The binder covers a surface of the Mth938-like domain-containing protein that is made mostly of loops, where aromatic side chains lie among polar and charged ones. It is a 64-residue minibinder that meets this surface with two helices. All structures and binding outcomes described here are computed, not measured.

Target sequence: MIDSYTFGRIVIDGETYTNDVIIFPNRVKDNWWRKEGHILNPEDLKEVSEESPEVLIVGKGANGRLTVPPETRDYIESQGVDLIVEKSDKATETYNEIKDKKKVVAAFHLTC

Starting binder sequence: QHFTRRELERMREEALERFQRREAGLRRAGEETGDLAAAEAAVVRLEDEHGALDWEFRRRLQAQ

Structure prediction before any mutation:
Amino acid sequence: MIDSYTFGRIVIDGETYTNDVIIFPNRVKDNWWRKEGHILNPEDLKEVSEESPEVLIVGKGANGRLTVPPETRDYIESQGVDLIVEKSDKATETYNEIKDKKKVVAAFHLTC
Amino acid sequence: QHFTRRELERMREEALERFQRREAGLRRAGEETGDLAAAEAAVVRLEDEHGALDWEFRRRLQAQ
């Protein structure tokens, strides 16, 4: 469960993270690094693909600066994954709403 | 031009603290003037500036 999100900071199950994260059903990957800081590429999602979730939530940052290009959307959806892309405050709400109803992975950009 | 990991982490923490003070100041000014849209726009610009700086810190820490 995400306890709180503010610009640059997310608290998950009582643990505070200040780097971008990927939330898996049973673990949190801290310090999620992307090849391009504000562009989500398929190669950034290898561990997500290996998890085979029903839903991938992408938190695009407080101001939506993380871009999900059509190529990456097609890559995700071709695997049968439902993609939800939202600003990170809204993405927090969506995650907490559906995490117990579907197999969800959530990738968060914490800053802009 | 060469910083240790410890120095980079400290600089990153200081930048976040500075960002937080500036953000609070902008929001307070918007409340005092009643121009909340201008304050929000200024906060967004500040957030974008900090995000670029923070990404650079993370890039350098990753290279350590």

Each round makes one swap in the parent, the best binder so far, and a swap is carried forward only where stated.

## Round 1: W55H

W55, on binder helix 2, rests against target W33 and G37. Swapping it for histidine is predicted to diminish binding. The variant cannot be placed reliably on the target, but the smaller ring probably covers this patch less well.

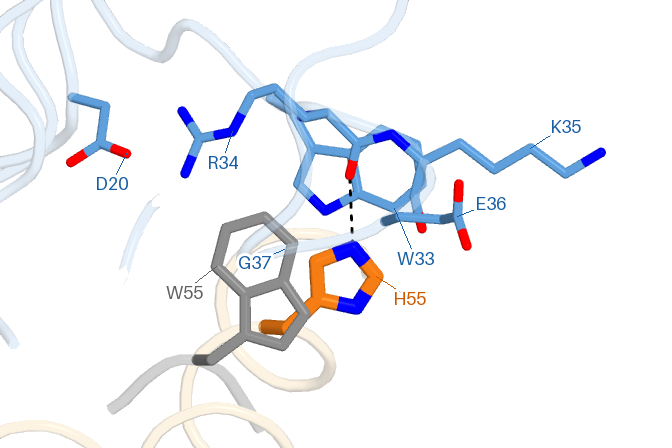
W55H near target W33 and G37, with the old side chain gray, the new one orange and target residues blue. These views use one predicted model apiece and draw its polar contacts as dashes; the text counts only contacts that most of the models share.

## Round 2: R12S

Serine replaces R12 of helix 1, which hydrogen-bonds to target N19 and the backbone of T18. The swap is computed to be unfavorable. No dependable model of the complex emerges; serine is presumably too short to reach these partners.

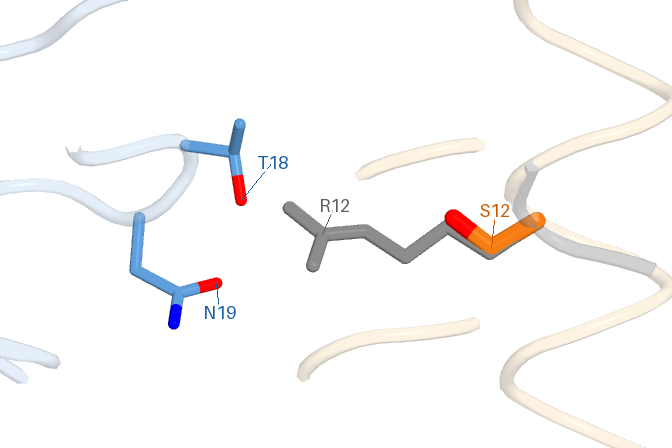
R12S laid onto the parent's pose, with target T18 and N19.

## Round 3: R58N

Asparagine replaces R58 of helix 2, which lies against target D20 and W33, forms a salt bridge with D20, and hydrogen-bonds to N31 and the W32 backbone. The variant is inferior by the score. Its contacts are uncertain, but a short, neutral amide is unlikely to sustain that network.

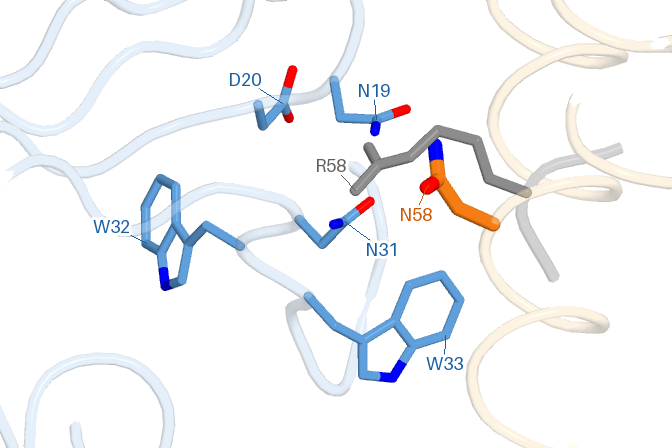
R58N with target D20, N31, W32 and W33.

## Round 4: E47Q

E47 of helix 2 touches target F7 and hydrogen-bonds to N63. With glutamine here, the modelled interface improves, and E47Q enters the parent. The contacts are unchanged, so they do not explain the gain. A neutral side chain of equal reach may cost less to withdraw from water.

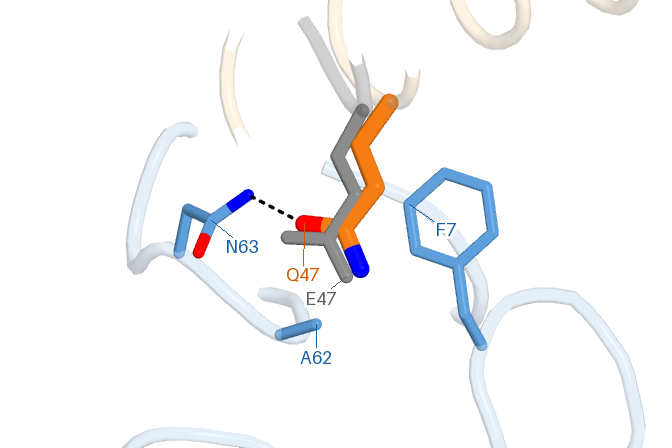
E47Q with target F7, A62 and N63.

## Round 5: R12Y

Tyrosine takes the place of R12 and its hydrogen bonds to target T18 and N19. This is predicted to diminish binding greatly. The binder's placement is unresolved; a rigid ring probably cannot reproduce arginine's flexible hydrogen bonding.

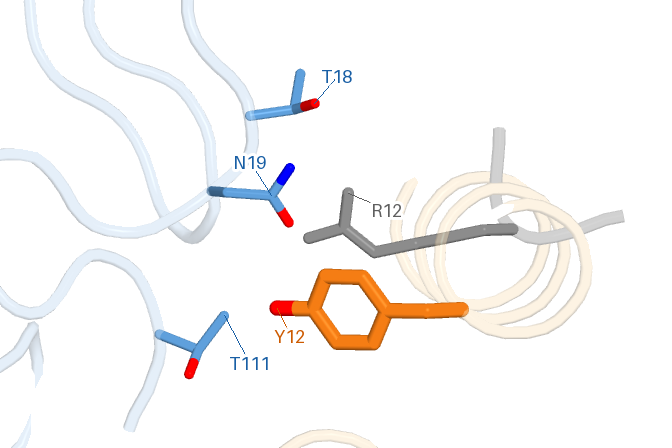
R12Y with target T18, N19 and T111.

## Round 6: R12T

The same arginine, bonded to target T18 and N19, becomes threonine. The result is far inferior by the score. There is no trustworthy pose, though threonine's hydroxyl likely sits too near the helix to span the gap.

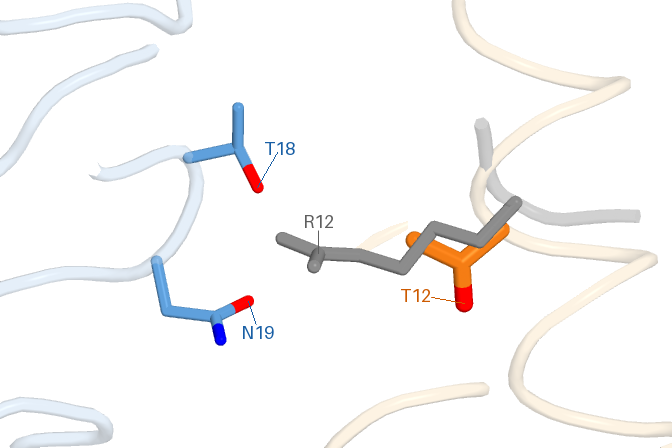
R12T with target T18 and N19.

## Round 7: D48Y

D48 of helix 2 forms a salt bridge with target R65 and touches C112. A swap to tyrosine leaves predicted binding about the same, and the parent stands. The ring lies against target N63 and C112, perhaps offsetting the lost charge pair, while binder R58 loses its packing against target D20.

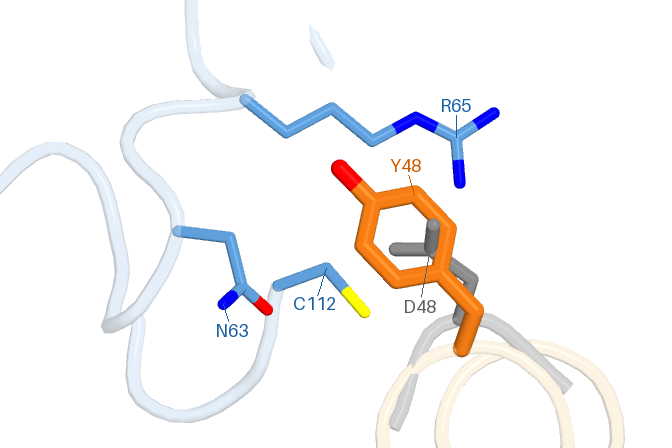
D48Y with target N63, R65 and C112.

## Round 8: D48V

Valine now replaces D48 beside target R65 and C112. The modelled interface deteriorates. Valine only grazes those residues, although binder L16 gains contact with target T18. This short side chain seems to give up the salt bridge with too little packing in return.

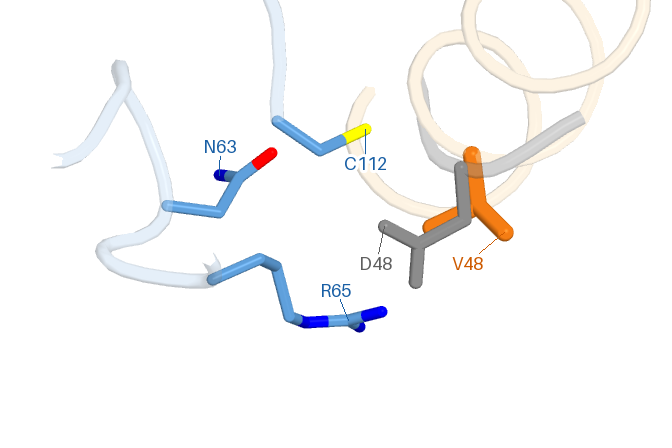
D48V with target N63, R65 and C112.

## Round 9: H50V

H50 of helix 2, which leans on target F7, becomes valine. The swap is computed to be neutral and is not retained. Valine also meets F7, suggesting that this contact does not need histidine's polar ring.

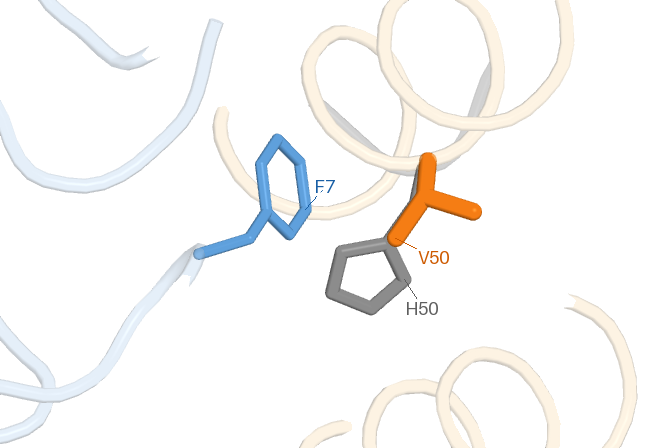
H50V with target F7.

## Round 10: R58L

Leucine replaces R58, which engages target D20, N31, W32 and W33. The swap is predicted to diminish binding. Only the W33 contact survives, so leucine appears to mimic arginine's hydrocarbon stem while offering nothing in place of its charged tip.

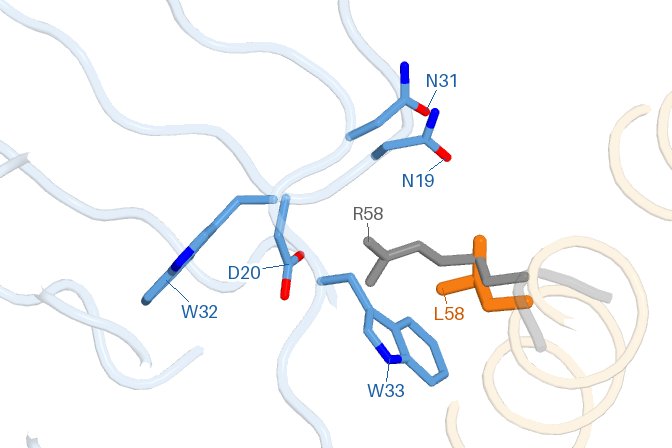
R58L with target D20, N31, W32 and W33.

## Round 11: R12S

Serine again replaces R12, the partner of target T18 and N19, now in a parent carrying Q47. The swap is computed to be strongly unfavorable. The complex is again poorly defined, and lost hydrogen bonds remain the likely cause.

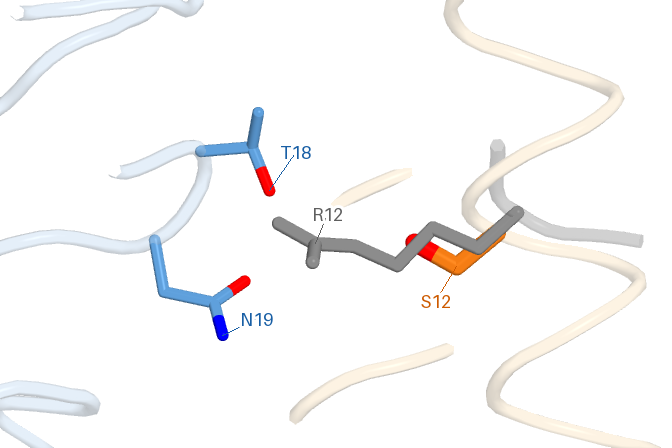
R12S with target T18 and N19.

## Round 12: H50I

Isoleucine is tried in place of H50, next to target F7. The variant is about level by the score, so histidine stays. Isoleucine keeps the F7 contact, and its greater hydrophobicity apparently adds little.

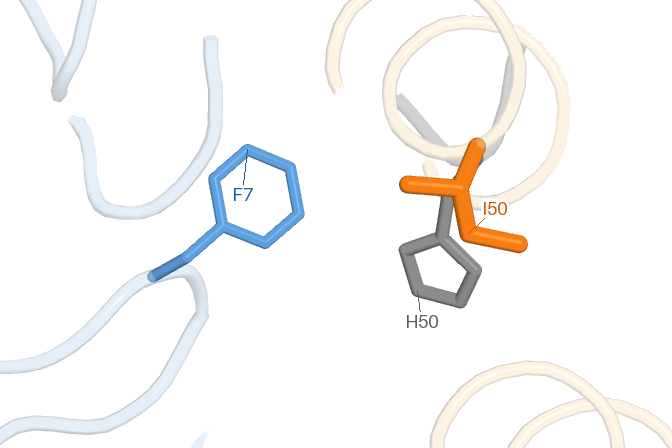
H50I with target F7.

## Round 13: Q62H

Q62, near the end of helix 2, sits against target W33. Histidine here is predicted to boost binding, and Q62H joins E47Q in the parent. The partner is still W33, but a flat ring may fit the tryptophan better than a flexible amide does.

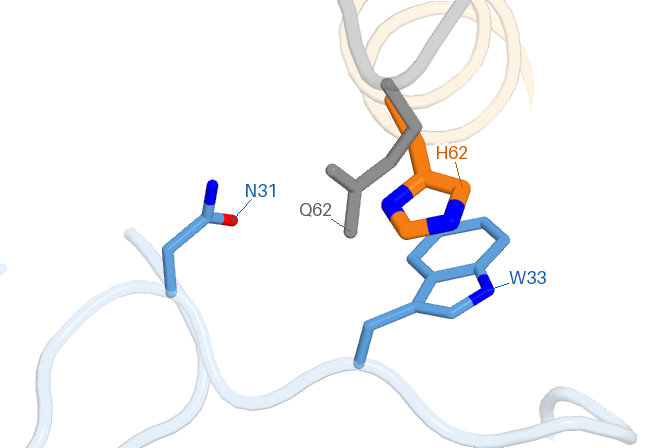
Q62H with target N31 and W33.

## Round 14: R58T

Threonine replaces R58, which in this parent contacts target D20, W33 and the W32 backbone and lies near the positive charge of target R34. The modelled interface deteriorates. Threonine merely brushes W33, and any relief from repulsion is probably outweighed by the lost salt bridge, hydrogen bond and packing.

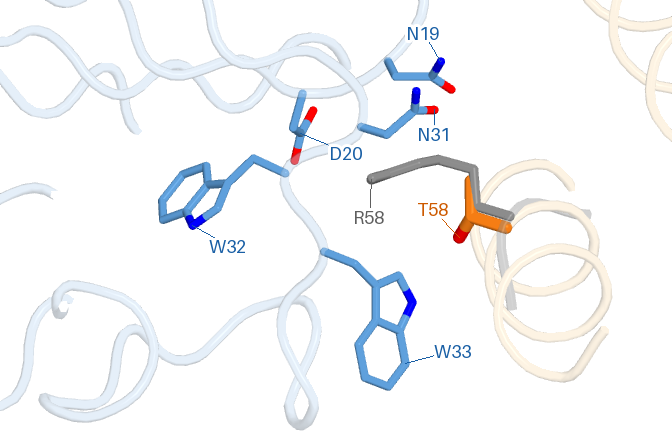
R58T with target D20, W32 and W33.

## Round 15: D48L

D48, paired with target R65, becomes leucine. Predicted binding is essentially unchanged, and the parent keeps aspartate. Leucine settles against target C112; reaching further than valine, it may pack well enough to repay the lost salt bridge.

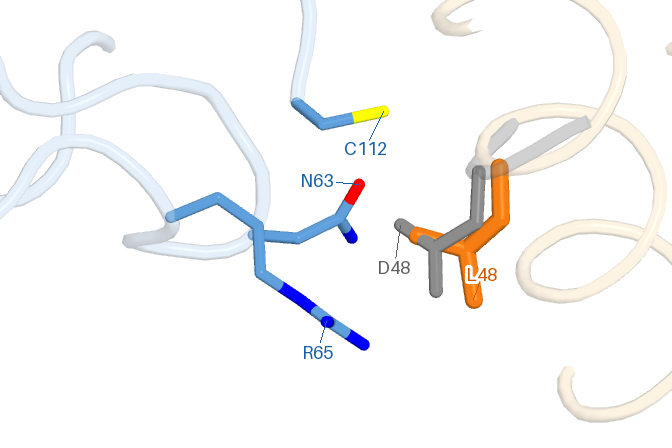
D48L with target N63, R65 and C112.

## Round 16: L16F

L16 of helix 1, which has no consistent contact with the target, becomes phenylalanine. The variant is far superior by the score and becomes the parent. The ring reaches R9 on a target strand, plausibly extending the buried surface and allowing a cation–π interaction, the attraction between a positive charge and an aromatic face.

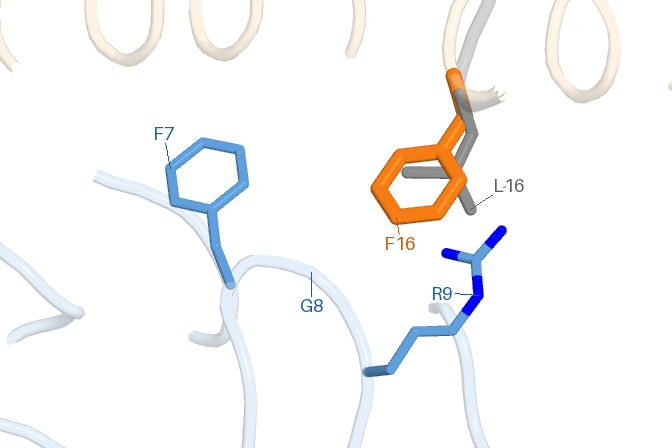
L16F with target F7, G8 and R9.

## Round 17: Q47Y

Tyrosine replaces Q47, which touches target F7 and hydrogen-bonds to N63. The swap is computed to be neutral and is not kept. The ring lies against target F7, A62 and N63, which may compensate for the missing hydrogen bond. Elsewhere, binder V44 trades packing for a backbone hydrogen bond to N63, binder D48 also bonds to N63, and binder R58 meets target N19.

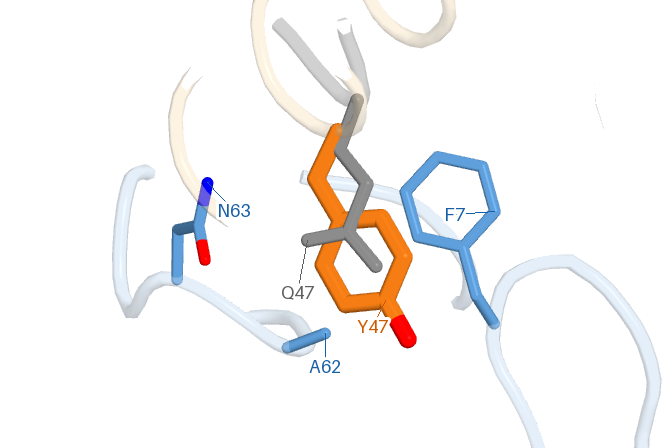
Q47Y with target F7, A62 and N63.

## Round 18: Q47V

Valine replaces the same glutamine beside target F7 and N63. The modelled interface deteriorates sharply. Valine touches target F7, N63 and C112, and the shifts elsewhere match those seen with tyrosine, so the contacts do not readily explain so large a loss. Possibly the cause is having neither glutamine's hydrogen bond nor tyrosine's broad surface.

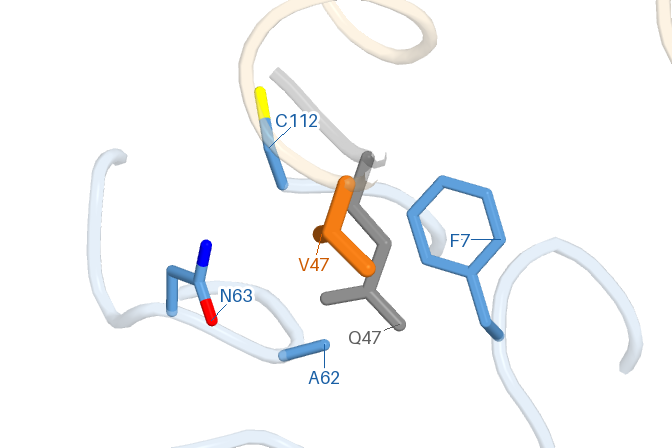
Q47V with target F7, N63 and C112.

## Round 19: H50Y

H50, against target F7, becomes tyrosine. Predicted binding holds about steady, and the parent is retained. Tyrosine maintains the F7 contact, apparently gaining little from its larger ring, while binder R58 loses its hydrogen bond to target N31.

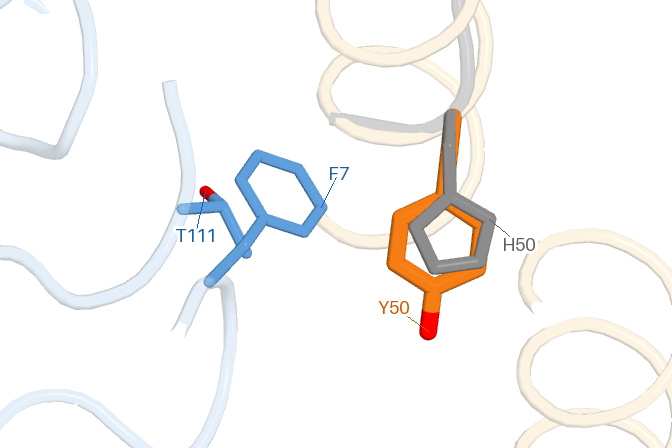
H50Y with target F7 and T111.

## What the predictions favor

The best design carries E47Q, Q62H and L16F. It is far superior to the start by the score, and its interface is modelled with confidence.

Final binder sequence: QHFTRRELERMREEAFERFQRREAGLRRAGEETGDLAAAEAAVVRLQDEHGALDWEFRRRLHAQ

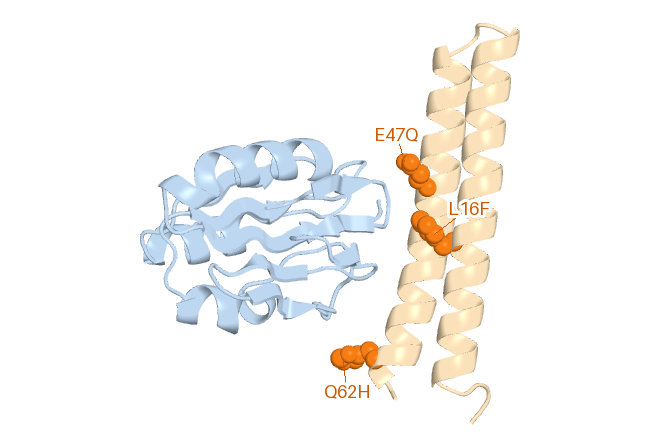
The final complex, with the target pale blue, the binder pale orange and side chains that differ from the start as orange spheres.

On binder helix 1, the predictions favor arginine at position 12, hydrogen-bonding to target T18 and N19, and phenylalanine at 16, against target R9. On helix 2, they favor tryptophan at 55, arginine at 58 and histidine at 62, all around target W33, with the arginine also pairing with target D20. Binder position 47 suits a neutral side chain with reach, glutamine or tyrosine, beside target F7 and N63.

Other binder positions are more forgiving: 48 accepts aspartate, leucine or tyrosine, and 50 accepts histidine, valine, isoleucine or tyrosine. Binder F19, V44 and R59 touch target F7, N63 and W33, respectively, but their preferences are untested. The predictions argue against replacing R12 or R58, shrinking W55 to histidine, restoring glutamate at 47, or placing valine at 47 or 48.